# Fitting an antibody to a cyanobacterial S4 domain

We begin with an antibody Fv resting against a lysine- and arginine-rich face of its target, an RNA-binding S4 domain-containing protein from Cyanophyceae.

Here is the target: MGLCFPIFLEEKASDNMIKLDQFLKFVGIAPSGGQAKLMIIDGNVKVNGTVETRRGRKLQTTDTVTVDGRTFVVGDVI

And here is the starting design: VH: QVQLQESGPGLVKPSQTLSLTCSFSGFSLSTLGVGVGWIRQPSGKGLEWLAHIYSDDMKSYNPSLKSRLTISKDTSKNQVSLKITSVTAADTAVYFCARLDGASESFDSWGQGTLVTVSS VL: DIQMTQSTSSLSASVGDRVTITCRASQSIEDDLNWYQQKPGKAVKLLIYWASRLQSGVPSRFSGSGSGTDYTLTISSLQQEDFATYFCQQSFDTPWTFGQGTKLEIK

Every structure and binding change we discuss is a computed prediction rather than a measurement. Numbering runs sequentially along each chain, and antibody residues are labelled heavy or light.

Look first at target R55. Heavy E105 and light D32 form salt bridges with it, heavy A103 and S104 make backbone hydrogen bonds to it, and light W50 lies against it. Next door, target R54 meets the ring of heavy Y54 and the charge of heavy D56, while heavy M58 rests on target R57. Target I41 offers a nonpolar patch to heavy A103 and light W50. This design is our first running best.

## 1. Heavy S60F + S104G

Heavy S60F + S104G is predicted to impair binding. Heavy S60 has no steady partner, while heavy S104 hydrogen-bonds to target R55 through the backbone. Glycine may loosen CDR-H3, but without a reliable pose we cannot assign blame.

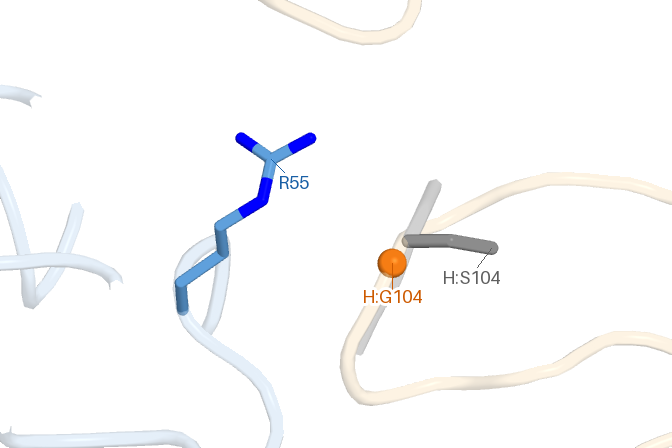
Heavy S104G is shown near target R55, with the old side chain gray, the new one orange and target residues blue. Each close-up shows one of several predicted models, with close polar atoms joined by dashes; only those that persist from model to model count as bonds in the text.

## 2. Heavy A103E

Heavy A103E leaves predicted binding about the same. The longer side chain reaches target T53 while preserving the contacts with I41 and R55, yet that extra touch brings no clear benefit.

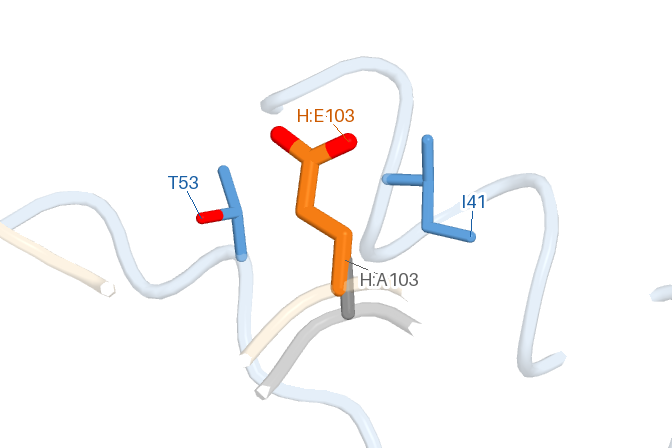
Heavy A103E appears beside target I41 and T53.

## 3. Heavy M58D + light D93H

By the score, heavy M58D + light D93H is level with the running best. The heavy aspartate trades packing against target R57 for salt bridges with R54 and K58. The light histidine engages target E11 from a previously idle position. Gains and losses may cancel, and we keep neither substitution.

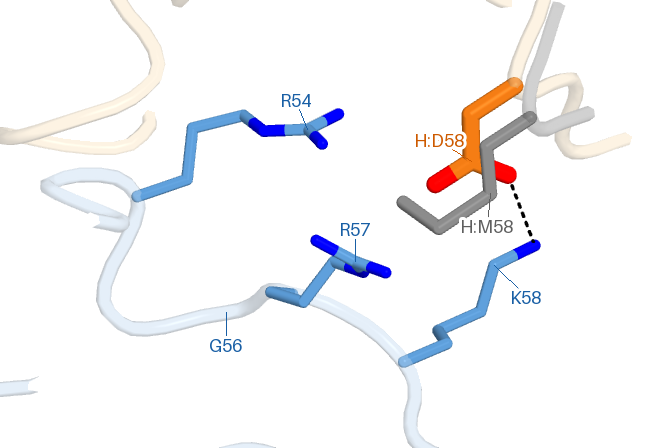
Heavy M58D is drawn with target R54, G56, R57 and K58.

## 4. Heavy Y54E + A103W

Heavy Y54E + A103W is far inferior by the score, and the variant cannot be placed reliably. It removes the ring lying on target R54 and adds a bulky one near target I41. Lost packing or crowding could be responsible.

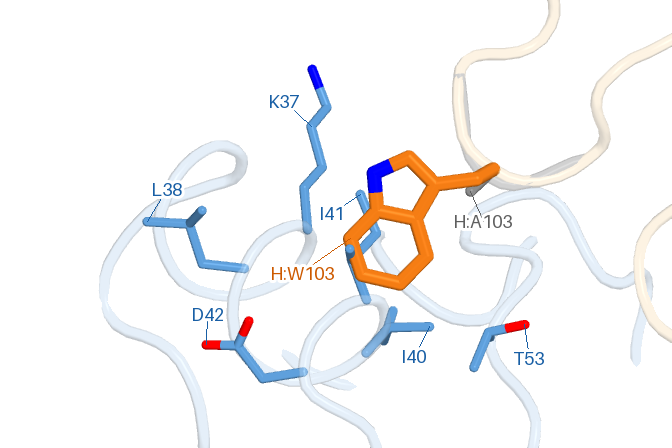
Heavy A103W, laid onto the earlier pose, is shown among target residues including K37, I41 and T53.

## 5. Heavy A103Q

With heavy A103Q, predicted binding is essentially unchanged. Like glutamate, glutamine retains alanine's contacts and adds target T53. The position seems to have room for a flexible side chain, charged or neutral.

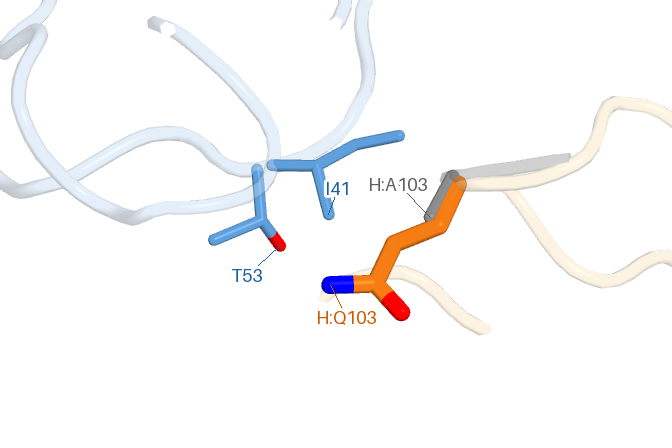
Heavy A103Q sits beside target I41 and T53.

## 6. Heavy Y54L + light D32S

Heavy Y54L + light D32S is predicted to impair binding severely. Leucine lacks the flat face that tyrosine offers target R54, and serine cannot reproduce aspartate's salt bridges with target K37 and R55. No trustworthy pose emerges to show which matters.

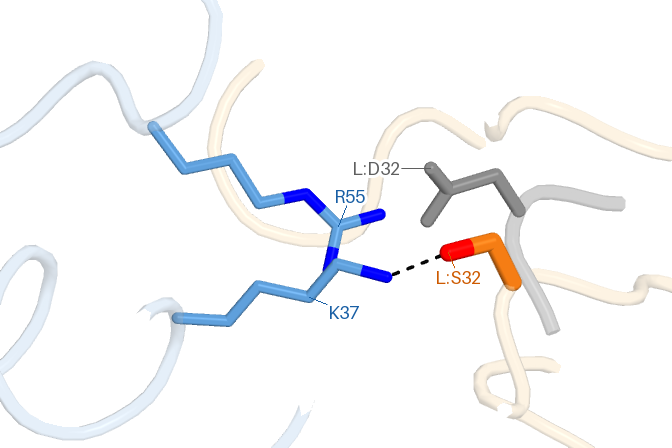
Light D32S is shown with target K37 and R55.

## 7. Heavy Y54F + G102F

By the score, heavy Y54F + G102F is greatly inferior, and its placement is uncertain. Heavy position 54 loses only a hydroxyl, whereas heavy G102, which just grazes target R54 and R55, gains a whole ring. Crowding or loop strain is plausible, though the hydroxyl may matter too.

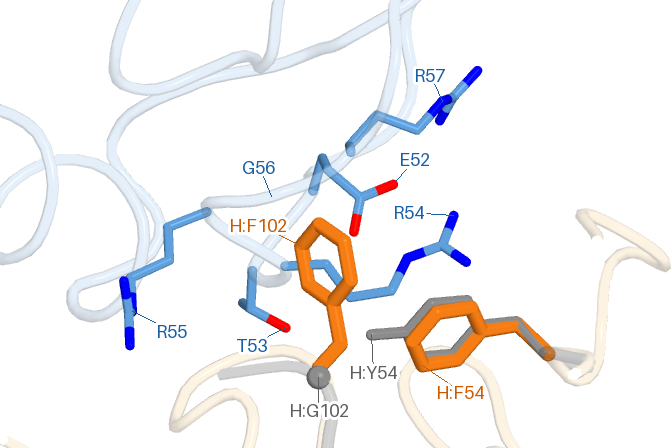
Heavy Y54F + G102F is laid onto the earlier pose beside target E52 through R57.

## 8. Heavy Y54G + E105T

Heavy Y54G + E105T is predicted to impair binding sharply. It removes both the ring against target R54 and the acid bridging target K19 and R55. Either loss could be costly, but we have no dependable structure to inspect.

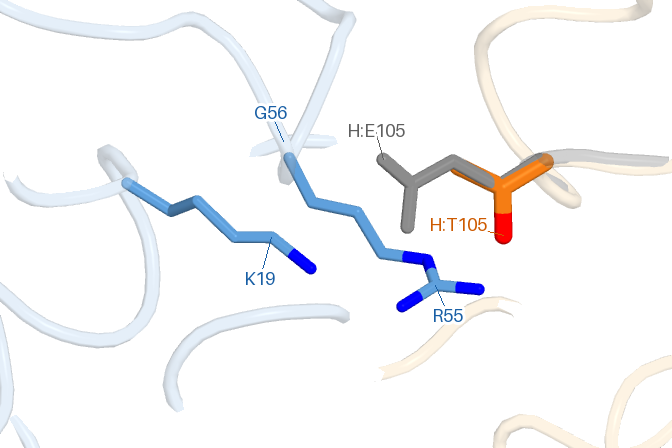
Heavy E105T is overlaid on the earlier pose with target K19, R55 and G56.

## 9. Light T94R + P95Q

Light T94R + P95Q comes out far inferior by the score, with no convincing pose. The old contacts explain little: light T94 only brushes target S14 and K58, and light P95 has no steady partner. Arginine may be repelled by nearby lysines, or CDR-L3 may need proline for its shape. The start remains the running best.

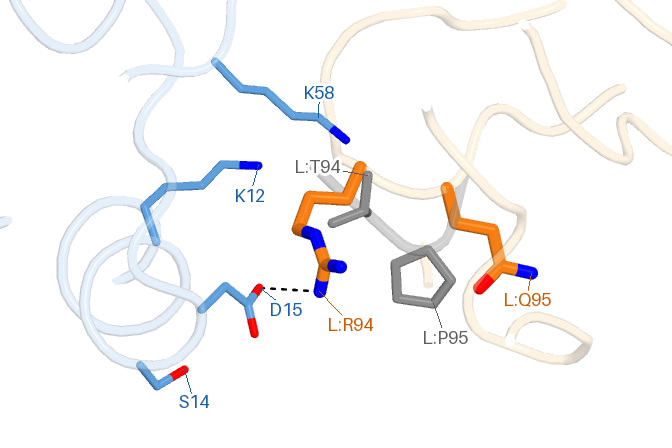
Light T94R + P95Q appears with target K12, S14, D15 and K58.

## 10. Heavy S55H + S60D

Heavy S55H + S60D is predicted to improve binding. Neither serine has a steady contact, but the aspartate forms a salt bridge with target K58 and the histidine grazes target R54. Meanwhile, target K19 loses its bonds to heavy E105 and light S91. The new charge pair is a plausible explanation, although this step does not isolate it. Both substitutions enter the running best.

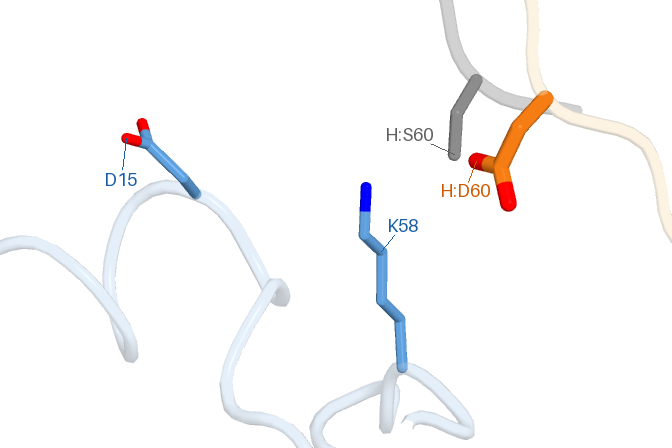
Heavy S60D is drawn near target D15 and K58.

## 11. Light E30Y

Against the new running best, light E30Y is inferior by the score. Tyrosine keeps the backbone hydrogen bond to target K37 and settles against G34, but gives up the salt bridge with target K25. That may be a poor trade, though contacts also shift elsewhere, including around target K19. We keep the glutamate.

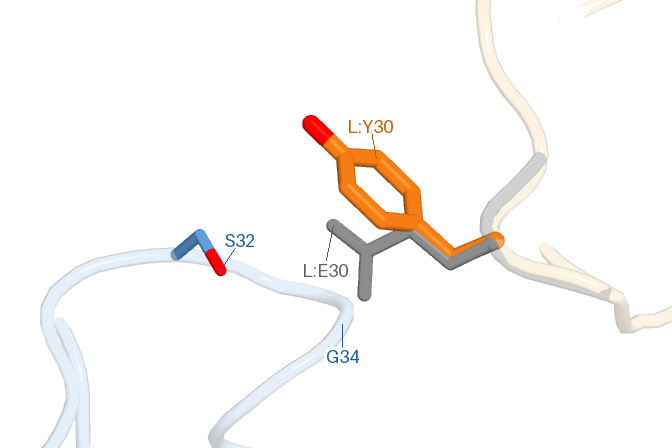
Light E30Y is shown with target S32 and G34, the old binder laid onto the new pose.

## 12. Heavy S104I

Heavy S104I makes no appreciable difference to the score. In the running best this serine only skims target R55, and isoleucine merely skims R55 and I41. Neighbouring heavy A103 exchanges its hydrogen bond to target R55 for packing against I41. Serine stays.

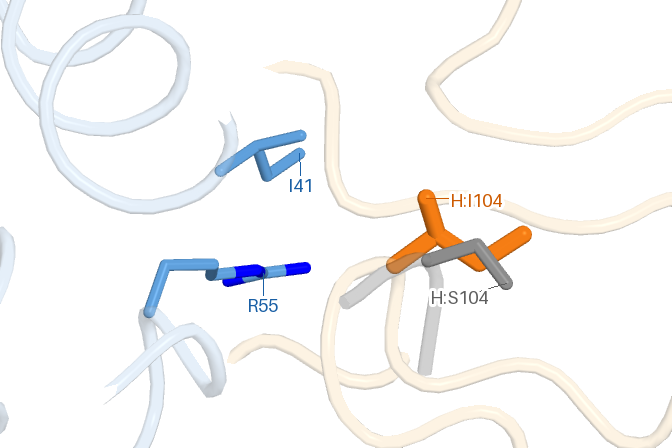
Heavy S104I appears near target I41 and R55.

## 13. Heavy M58E + A103P

Heavy M58E + A103P is predicted to impair binding. Glutamate replaces packing against target R57 with a salt bridge to R54, while proline keeps the backbone bond to target R55 and adds T53. These contacts do not readily explain the decline; perhaps proline strains the loop.

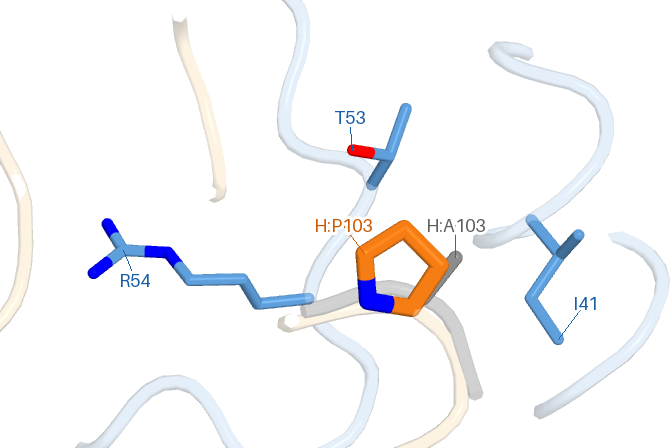
Heavy A103P is shown with target I41, T53 and R54.

## 14. Light D32K + S91Y

Light D32K + S91Y is far inferior by the score and yields no reliable complex. Lysine puts a positive charge where aspartate pairs with target K37 and R55, and tyrosine adds bulk where serine lightly touches target K19 and R55. Repulsion and crowding are both plausible.

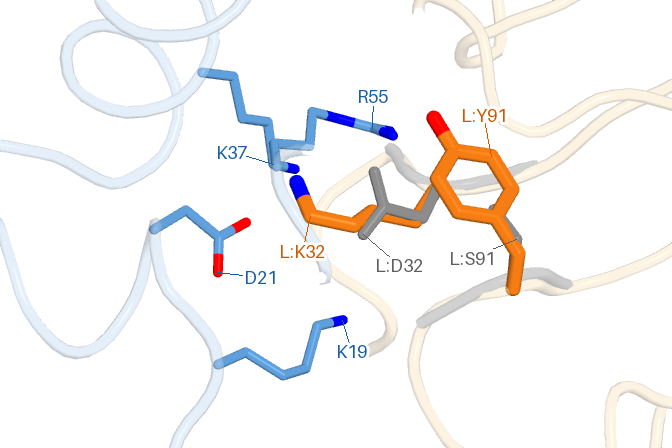
Light D32K + S91Y is laid onto the earlier pose with target K19, D21, K37 and R55.

## 15. Light D32I

Light D32I is predicted to improve binding. Aspartate makes salt bridges with target K37 and R55, but it also sits close to the negative charge of target D21. Isoleucine removes that pairing of like charges and packs against K37 and R55, whose long side chains offer nonpolar surface.

The surroundings adjust too. Light S91 and F92 gain backbone hydrogen bonds to target R55, heavy A103 loses its own, and light W50 gives up target K37 and L38. We might infer that neutral packing suits this mixed-charge site, and we carry the isoleucine forward.

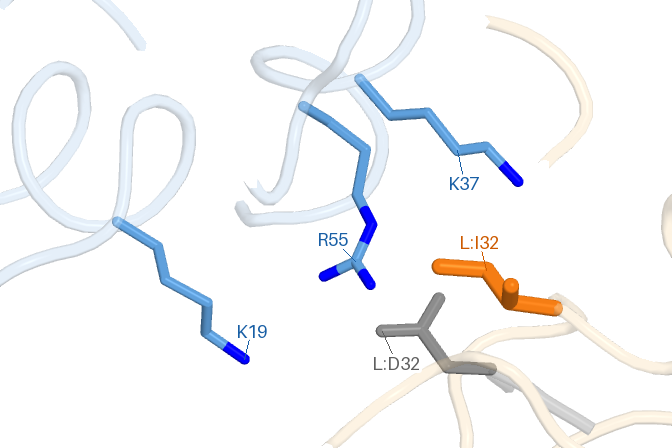
Light D32I is drawn among target K19, K37 and R55.

## 16. Heavy A103E + light T94E

Heavy A103E + light T94E is superior by the score. Both original residues make only glancing contact. Now the heavy glutamate lies against target I41 and T53, and the light glutamate forms a salt bridge with target K19, which loses its bond to light F92. Heavy A103E alone makes no difference in step 2, but the background has changed, so neither substitution gets sole credit. Both join the running best.

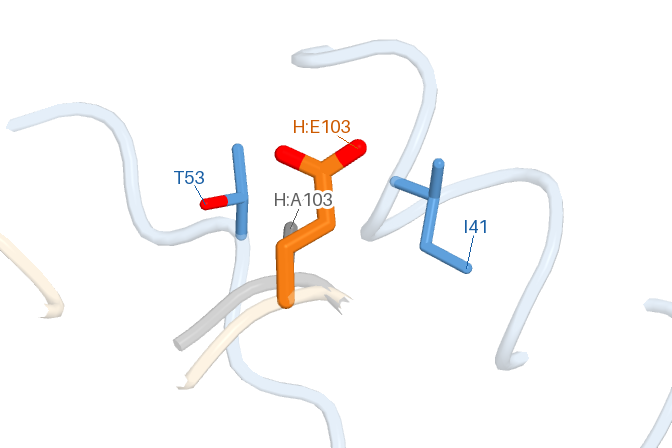
Heavy A103E is shown against target I41 and T53.

## 17. Heavy Y54R + light E94N

Heavy Y54R + light E94N is predicted to impair binding greatly. It sets an arginine beside target R54 and removes an acid paired with target K19. Poorer charge matching is a reasonable guess, but the pose is too uncertain to check.

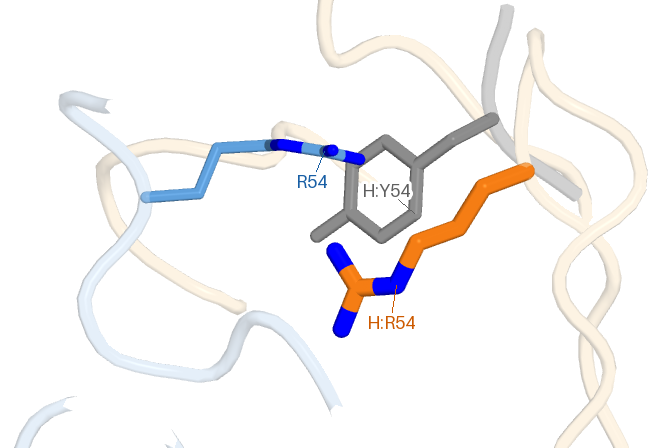
Heavy Y54R appears beside target R54.

## What this target wants

The best design overall comes from step 16 and carries heavy S55H + S60D + A103E with light D32I + T94E. It is far superior to the start by the score, and its interface is predicted with confidence.

Here is its sequence: VH: QVQLQESGPGLVKPSQTLSLTCSFSGFSLSTLGVGVGWIRQPSGKGLEWLAHIYHDDMKDYNPSLKSRLTISKDTSKNQVSLKITSVTAADTAVYFCARLDGESESFDSWGQGTLVTVSS VL: DIQMTQSTSSLSASVGDRVTITCRASQSIEDILNWYQQKPGKAVKLLIYWASRLQSGVPSRFSGSGSGTDYTLTISSLQQEDFATYFCQQSFDEPWTFGQGTKLEIK

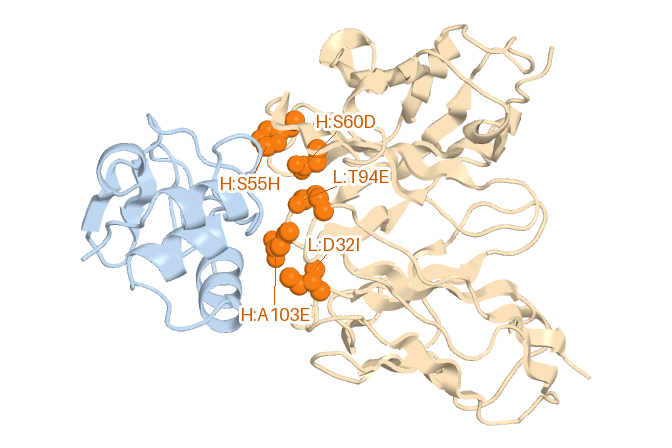
The whole final complex shows the target in pale blue and the binder in pale orange, with side chains that differ from the start as orange spheres.

The predictions favor acids facing the target's basic residues: heavy D56 at target R54, heavy D60 at K58, heavy E105 at R55, and light D93 and E94 at K19. They also prefer glutamate to tyrosine at light position 30. At light position 32, however, where target D21 is close, they favor isoleucine over aspartate.

Packing completes the modelled interface, with heavy Y54 on target R54, heavy M58 on R57 and K58, and light W50 and heavy E103 on I41. Light S91 and F92 hold target R55 through backbone hydrogen bonds.

The predictions argue against adding lysine or arginine opposite this basic face, putting large rings at heavy positions 102 and 103 or light position 91, and replacing heavy Y54 or E105. Each of these warnings rests on paired substitutions, so we treat them as cautions about likely causes.